Designing a nanobody against a C_GCAxxG_C_C family protein

The target is a C_GCAxxG_C_C family protein from Oscillospiraceae: MNRYEEKARAYFLSGYNCAQAVFLAFAEESGLDKNITLKIASSFGGGMGRLKEVCGALSGGFMAMGLLQGYYDAEDKDAKAAHYDSVHDVGEAFRAEYKTLLCRELLPGQTDEFKRPCIDYVGCAARLVSEKLNLN

The starting binder, a nanobody numbered sequentially along its chain: QVQLVESGGGLVQAGGSLRLSCAASGSDISTADMGWYRQAPGKQRELVATIFRAGAIIYADSVKGRFTISRDNAKNTVYLQMNSLKPEDTAVYYCRHDRRRGGTLSEYWGQGTQVTVSS

The predicted pose of the binder on its target:
Amino acid sequence: MNRYEEKARAYFLSGYNCAQAVFLAFAEESGLDKNITLKIASSFGGGMGRLKEVCGALSGGFMAMGLLQGYYDAEDKDAKAAHYDSVHDVGEAFRAEYKTLLCRELLPGQTDEFKRPCIDYVGCAARLVSEKLNLN
Amino acid sequence: QVQLVESGGGLVQAGGSLRLSCAASGSDISTADMGWYRQAPGKQRELVATIFRAGAIIYADSVKGRFTISRDNAKNTVYLQMNSLKPEDTAVYYCRHDRRRGGTLSEYWGQGTQVTVSS
């Protein structure tokens, strides 16, 4: 099992939400403060605070991609395009595996208390991000 | 450079207990994933337990409920409490230190401590 996938799955099982688990697995290697990492990601669990929109595991992965390789210069159109391409590729790979990015479609009829399938989404998001960033 | 020194191994009767220690130097263990692996003669080294730097813990199925990994960041030491020992637990136990930094893998192993469980 990919090292980041294993760690993200373990963080999720230990009680972090899906976005926190994925983001933390990458962010802790960057030197970013752990509490800042967790606070930033906290809003994205439950498909953005229980709106059940974009899967929190994927959002956490996108935050990791931004932190580690994101663009920041508002005038650098090429960096923006390249970064969006990378994010888009990860999102499409996730959709190819699960047919959707939306929490409500990934977890039909489930309550916030029963998130067993989310461990697979956490694992997948972490694996896809690690592969896209060439992390091992 | 990181150095890991395991201790606490020995000979024990089945059903007994041992506590292994792994004292680390050259690195703050709170910044690394720490683990215990074991290798019996003629077998591959296998995971026993890992404690990730943010506190999540994984155990091998064969030791769940019997073994407990913990760490003391102030002493820079990782422990493995082994209860209800079985002859099948006989192996050399190795401490592992794993810290990725800036995309560079950094992995260190201790020299190992022998655990022998007699029936």

Every structure and binding outcome here is a computed prediction, not a measurement.

1. Binder D98 in CDR3 forms a salt bridge with target R3. Is D to Q at position 98 harmful or helpful? Very harmful, the prediction suggests, so the starting design remains the baseline. The candidate has no reliable placement on the target, probably because neutral glutamine cannot replace the charge pairing.

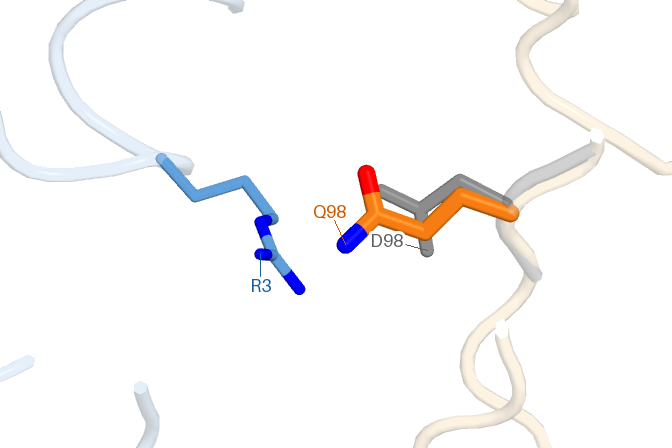
D to Q at position 98, overlaid on the baseline pose, with the old side chain gray, the new one orange and target R3 blue. Throughout, dashed lines are the polar contacts of just the one model drawn; the text goes by what most predictions agree on, which may be fewer bonds.

2. In CDR2, binder F52 rests against target E6, K7, A10 and Y11, and binder A56 against A10 and Y11. Do F to H at position 52 and A to D at position 56 make the binder stick better? No, predicted binding is far worse, and the pose is uncertain. Polar groups may suit this helical patch poorly, though either mutation could be responsible.

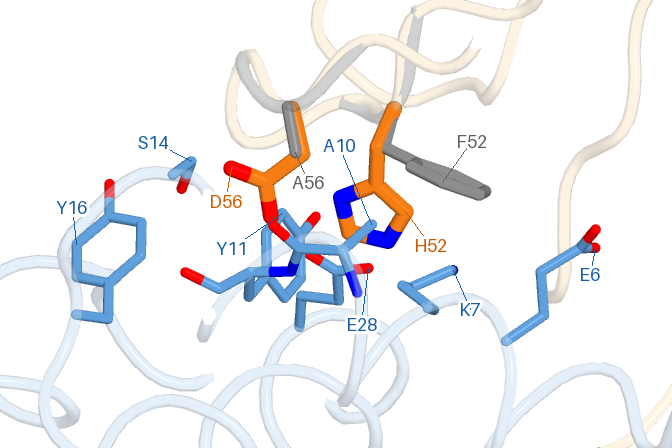
F to H at position 52 and A to D at position 56, overlaid near target E6, K7, A10 and Y11.

3. What consequence does F to N at position 52 have, replacing only the ring that covers target E6, K7, A10 and Y11? Predicted binding becomes much weaker, with no dependable pose. Small, polar asparagine probably cannot supply the same broad hydrophobic contact.

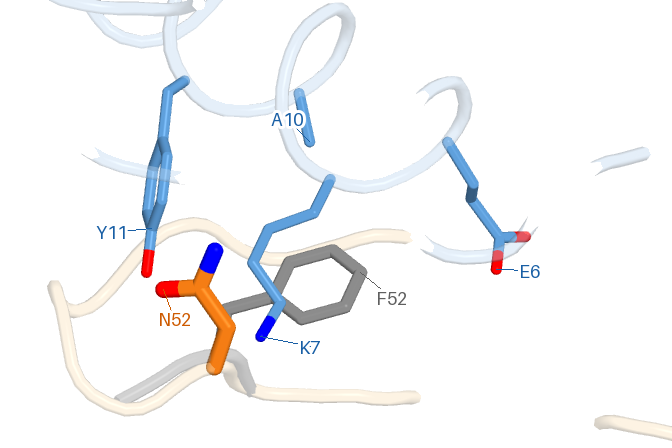
F to N at position 52, overlaid near target E6, K7, A10 and Y11.

4. Binder R100 lies against target Y4 and E29, forms a salt bridge with E29 and hydrogen bonds to the N136 backbone, close to the target's positive R3. Is R to L at position 100 harmful or helpful? Very helpful, by prediction, and this candidate becomes the baseline. Leucine nestles against target R3 and Y4, while the backbones of binder G102 and G103 gain hydrogen bonds to target E29 and Y4, respectively. Relief of charge repulsion and a closer loop fit probably outweigh the losses, which include the salt bridge from binder R53 to target E28.

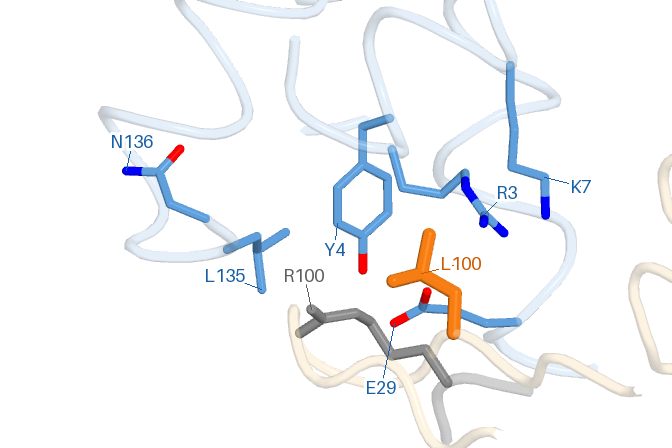
R to L at position 100, with target R3, Y4, E29 and N136.

5. Binder D33 in CDR1 now forms salt bridges with target R3 and K7, but sits near the target's negative E28. Does D to N at position 33 improve binding? No, computed binding is far worse, and no convincing pose emerges. Asparagine is similar in size, so the negative charge seems to matter despite the nearby glutamate.

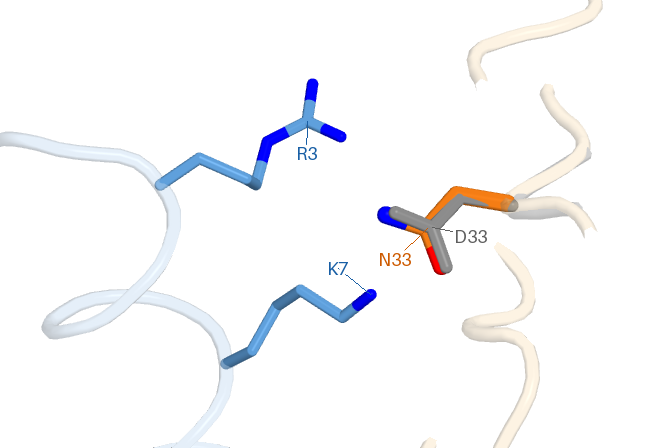
D to N at position 33, overlaid near target R3 and K7.

6. Binder A54 touches target Y11 and L24, and the binder's G103 backbone hydrogen bonds to target Y4. What follows from A to V at position 54 with G to E at position 103? Predicted binding becomes much weaker, leaving the pose unresolved. Branched valine may crowd its site, or glutamate may disturb the CDR3 loop.

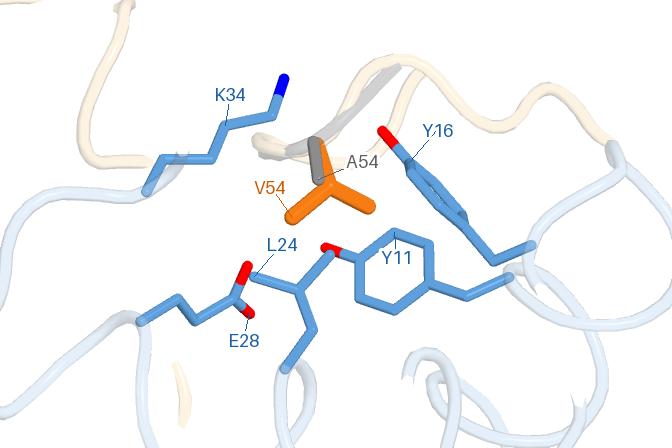
A to V at position 54, overlaid near target Y11, Y16 and L24.

7. Binder A54 sits against target Y11 and L24, while binder D98 pairs with target R3. Are A to W at position 54 and D to T at position 98 harmful or helpful? Together they are predicted to be very harmful. Without a trustworthy pose, tryptophan's bulk and the lost negative charge are both plausible causes.

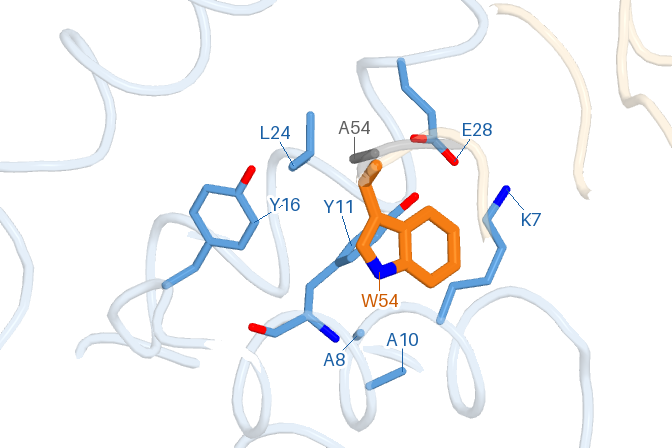
A to W at position 54, overlaid near target Y11, Y16 and L24.

8. Binder R53 leans on target E28 and hydrogen bonds to its backbone, while binder R101 only grazes target Y4 and E29. Do R to K at position 53 and R to P at position 101 tighten the binder's hold? No, modelled binding is far worse, with no settled pose. Proline may distort CDR3, but its effect cannot be separated from lysine's.

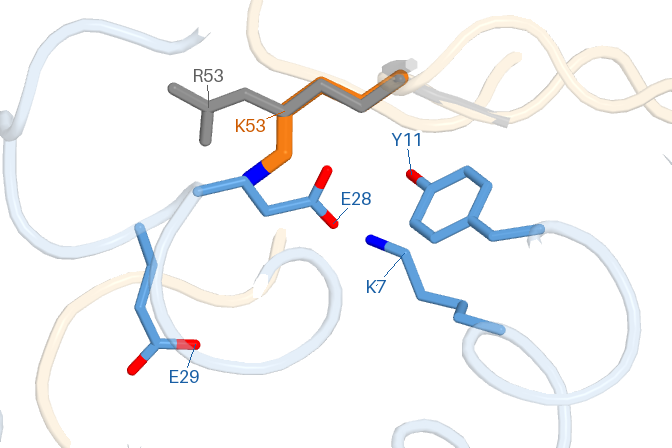
R to K at position 53, overlaid near target K7, Y11 and E28.

9. Binder L100 contacts target R3 and Y4, and the binder's G102 backbone hydrogen bonds to target E29. What do L to Y at position 100 and G to L at position 102 do to binding? It becomes much weaker in the prediction. Tyrosine meets target R3 and E29, and binder L102 bonds to the E29 backbone. Target Y4 loses its packing with position 100 and its bond to binder G103, and binder D33 loses its bridge to target R3. The larger residues seem to shift the loop.

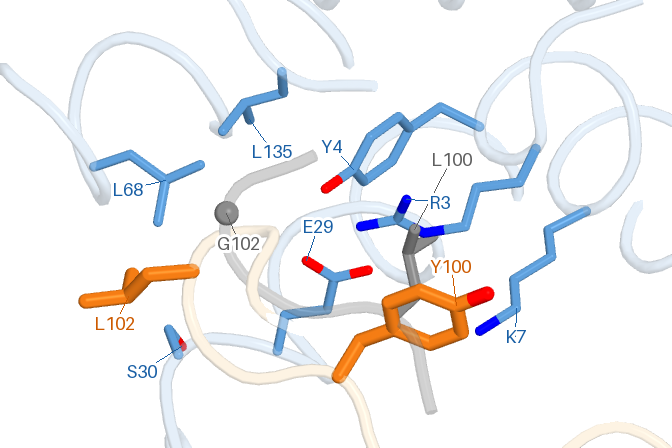
L to Y at position 100 and G to L at position 102, with target R3, Y4 and E29.

10. Binder L105 rests on target R3. Is L to W at position 105 harmful or helpful? Very harmful, as modelled, and the binder cannot be placed reliably. Tryptophan can stack against arginine, but here it may be too large.

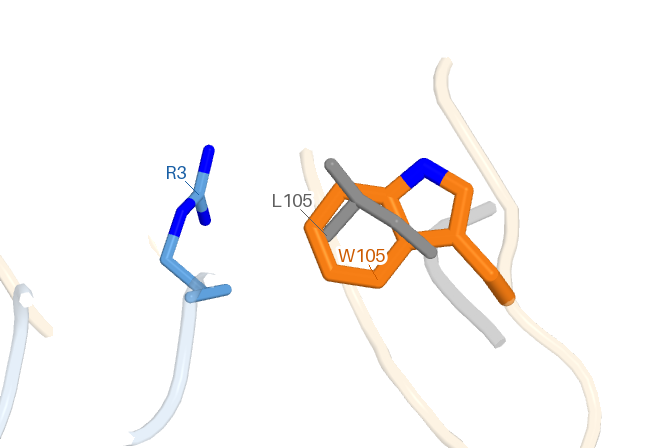
L to W at position 105, overlaid near target R3.

11. Binder F52 covers target E6, K7, A10 and Y11, while binder G55 just brushes Y11. Does the binder stick better with F to I at position 52 and G to Y at position 55? No, predicted binding is far worse, and the pose is doubtful. Losing the flat ring or crowding the CDR2 turn could each explain this.

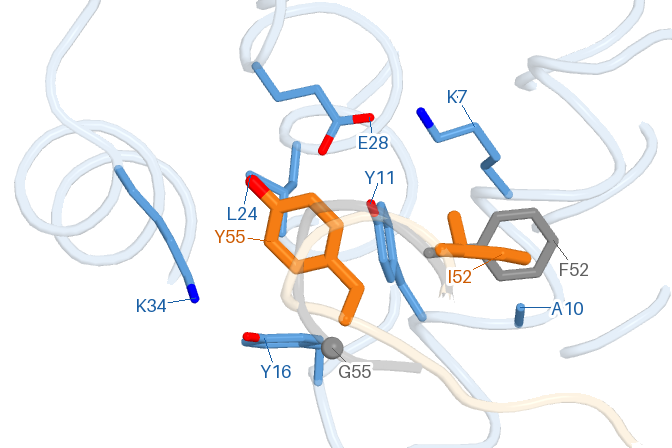
F to I at position 52 and G to Y at position 55, overlaid near target K7, A10, Y11 and Y16.

12. Binder A56 contacts target A10 and Y11, and binder L105 contacts target R3. What consequence do A to G at position 56 and L to I at position 105 have? Predicted binding becomes stronger, and both mutations join L100 in the baseline. Glycine only skims target A10, Y11 and S14, while isoleucine keeps the R3 contact. Binder I58 now reaches target E6, and binder R53 regains its salt bridge with target E28. CDR2 may be settling more comfortably, though neither mutation can take sole credit.

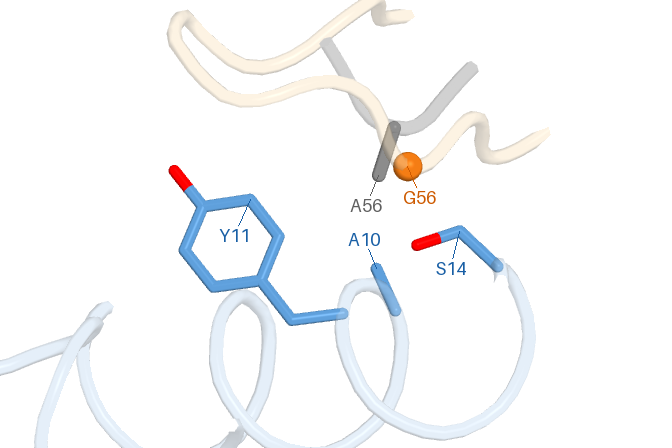
A to G at position 56, with target A10, Y11 and S14.

13. Binder A54 fits against target Y11 and L24, its backbone hydrogen bonding to target Y11 and Y16. Is A to L at position 54 harmful or helpful? Very harmful, according to the prediction. Leucine additionally reaches target E28 and K34, but the backbone bonds disappear and binder R53 stops packing against E28. The extra bulk probably pushes the loop away, consistent with the valine and tryptophan candidates.

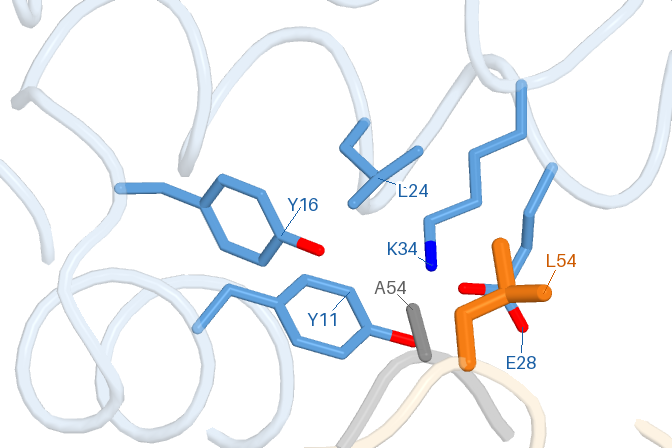
A to L at position 54, with target Y11, Y16, L24, E28 and K34.

14. Binder F52 now spans target R3, E6, K7, A10 and Y11. Does F to Y at position 52 improve binding? No, computed binding is worse. Tyrosine keeps target K7, A10 and Y11 but loses R3 and E6, and binder I58 also leaves E6. The hydroxyl may displace the ring, although keeping a ring appears less costly than switching to asparagine.

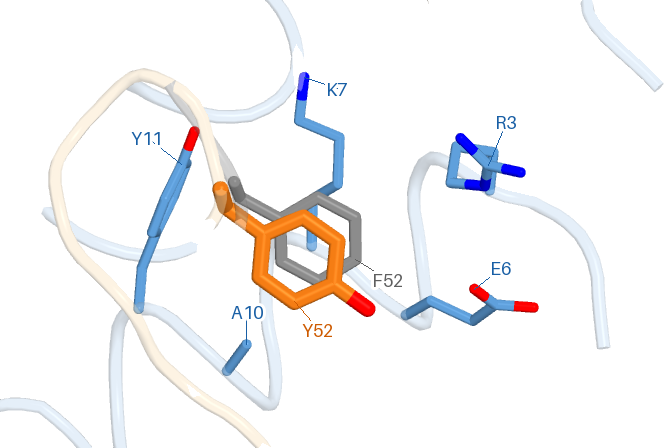
F to Y at position 52, with target R3, E6, K7, A10 and Y11.

15. Binder D33 pairs with target R3 and K7, and the binder's G103 backbone bonds to target Y4. What results from D to Y at position 33 with G to V at position 103? Predicted binding becomes much weaker, without a credible pose. The lost charge could suffice, as asparagine at position 33 suggests, and valine may also strain CDR3.

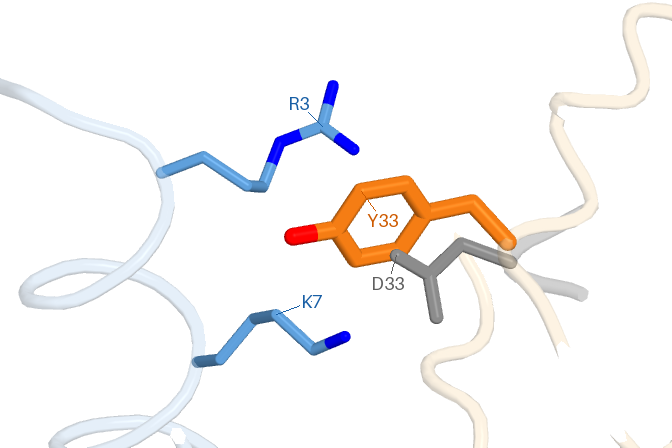
D to Y at position 33, overlaid near target R3 and K7.

16. Binder R53 holds target E28 through packing, a salt bridge and a hydrogen bond to its backbone. Is R to G at position 53 harmful or helpful? Neither, apparently: predicted binding is about the same, and the baseline keeps arginine. Glycine scarcely meets target Y11 and E28, but binder D33, I58 and D98 gain packing against target K7, A10 and R3, respectively. These gains may compensate, or the salt bridge may contribute little.

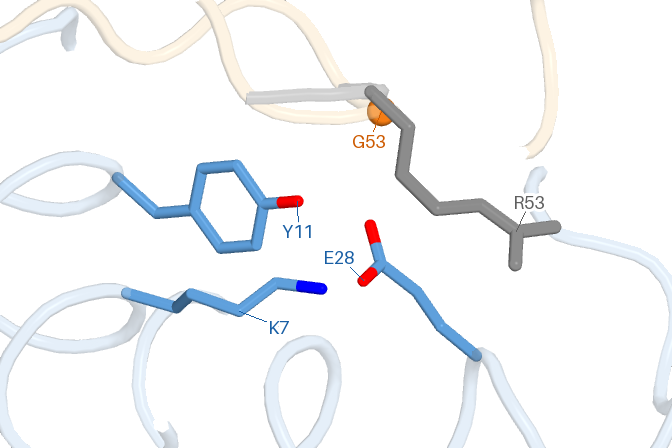
R to G at position 53, with target K7, Y11 and E28.

17. Binder L100 lies against target R3 and Y4, and binder R101 hydrogen bonds to the target's E29 backbone. Do L to F at position 100 and R to K at position 101 make the binder stick better? No, predicted binding is far worse. Phenylalanine keeps leucine's partners and both new residues engage target E29, but binder G102 and G103 lose their backbone hydrogen bonds. As with tyrosine, a ring at position 100 may unseat the loop, though neither ring is tested alone.

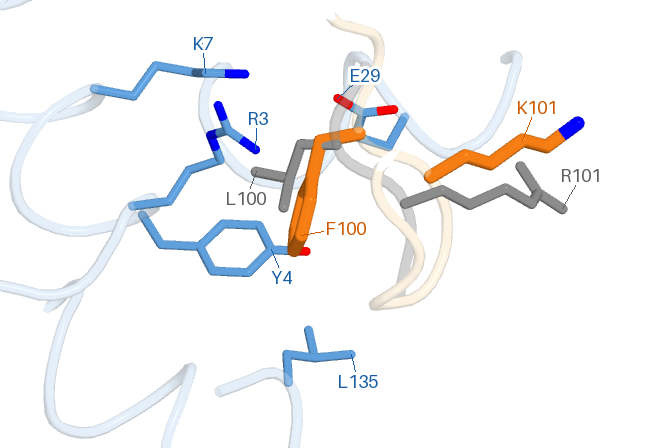
L to F at position 100 and R to K at position 101, with target R3, Y4 and E29.

The best design is candidate 12, predicted to bind far better than the start. It carries A to G at position 56, R to L at position 100 and L to I at position 105.

Its sequence: QVQLVESGGGLVQAGGSLRLSCAASGSDISTADMGWYRQAPGKQRELVATIFRAGGIIYADSVKGRFTISRDNAKNTVYLQMNSLKPEDTAVYYCRHDRLRGGTISEYWGQGTQVTVSS

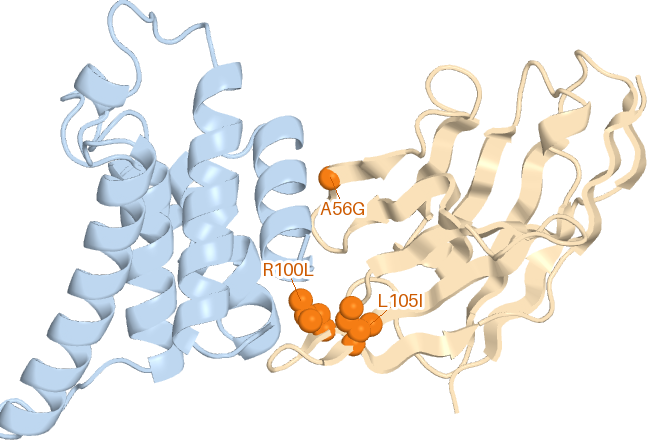
The final complex, with the target pale blue, the binder pale orange and side chains that differ from the start as orange spheres.

The predictions favor negative side chains at binder positions 33 and 98, facing target R3 and K7, and phenylalanine at 52, lying along the same helix. Position 54 does best as a small alanine, with its backbone within reach of target Y11 and Y16. Medium-sized aliphatic residues suit position 100, against target R3 and Y4, and position 105, against R3. Glycine at 56 is favored together with isoleucine at 105, while the arginine at 53 appears dispensable.

They disfavor neutralizing either aspartate, a positive charge at 100, and added bulk at 54 or 105. They also favor keeping the binder's glycines at 102 and 103, since candidates that trade backbone hydrogen bonds there for other contacts fare much worse.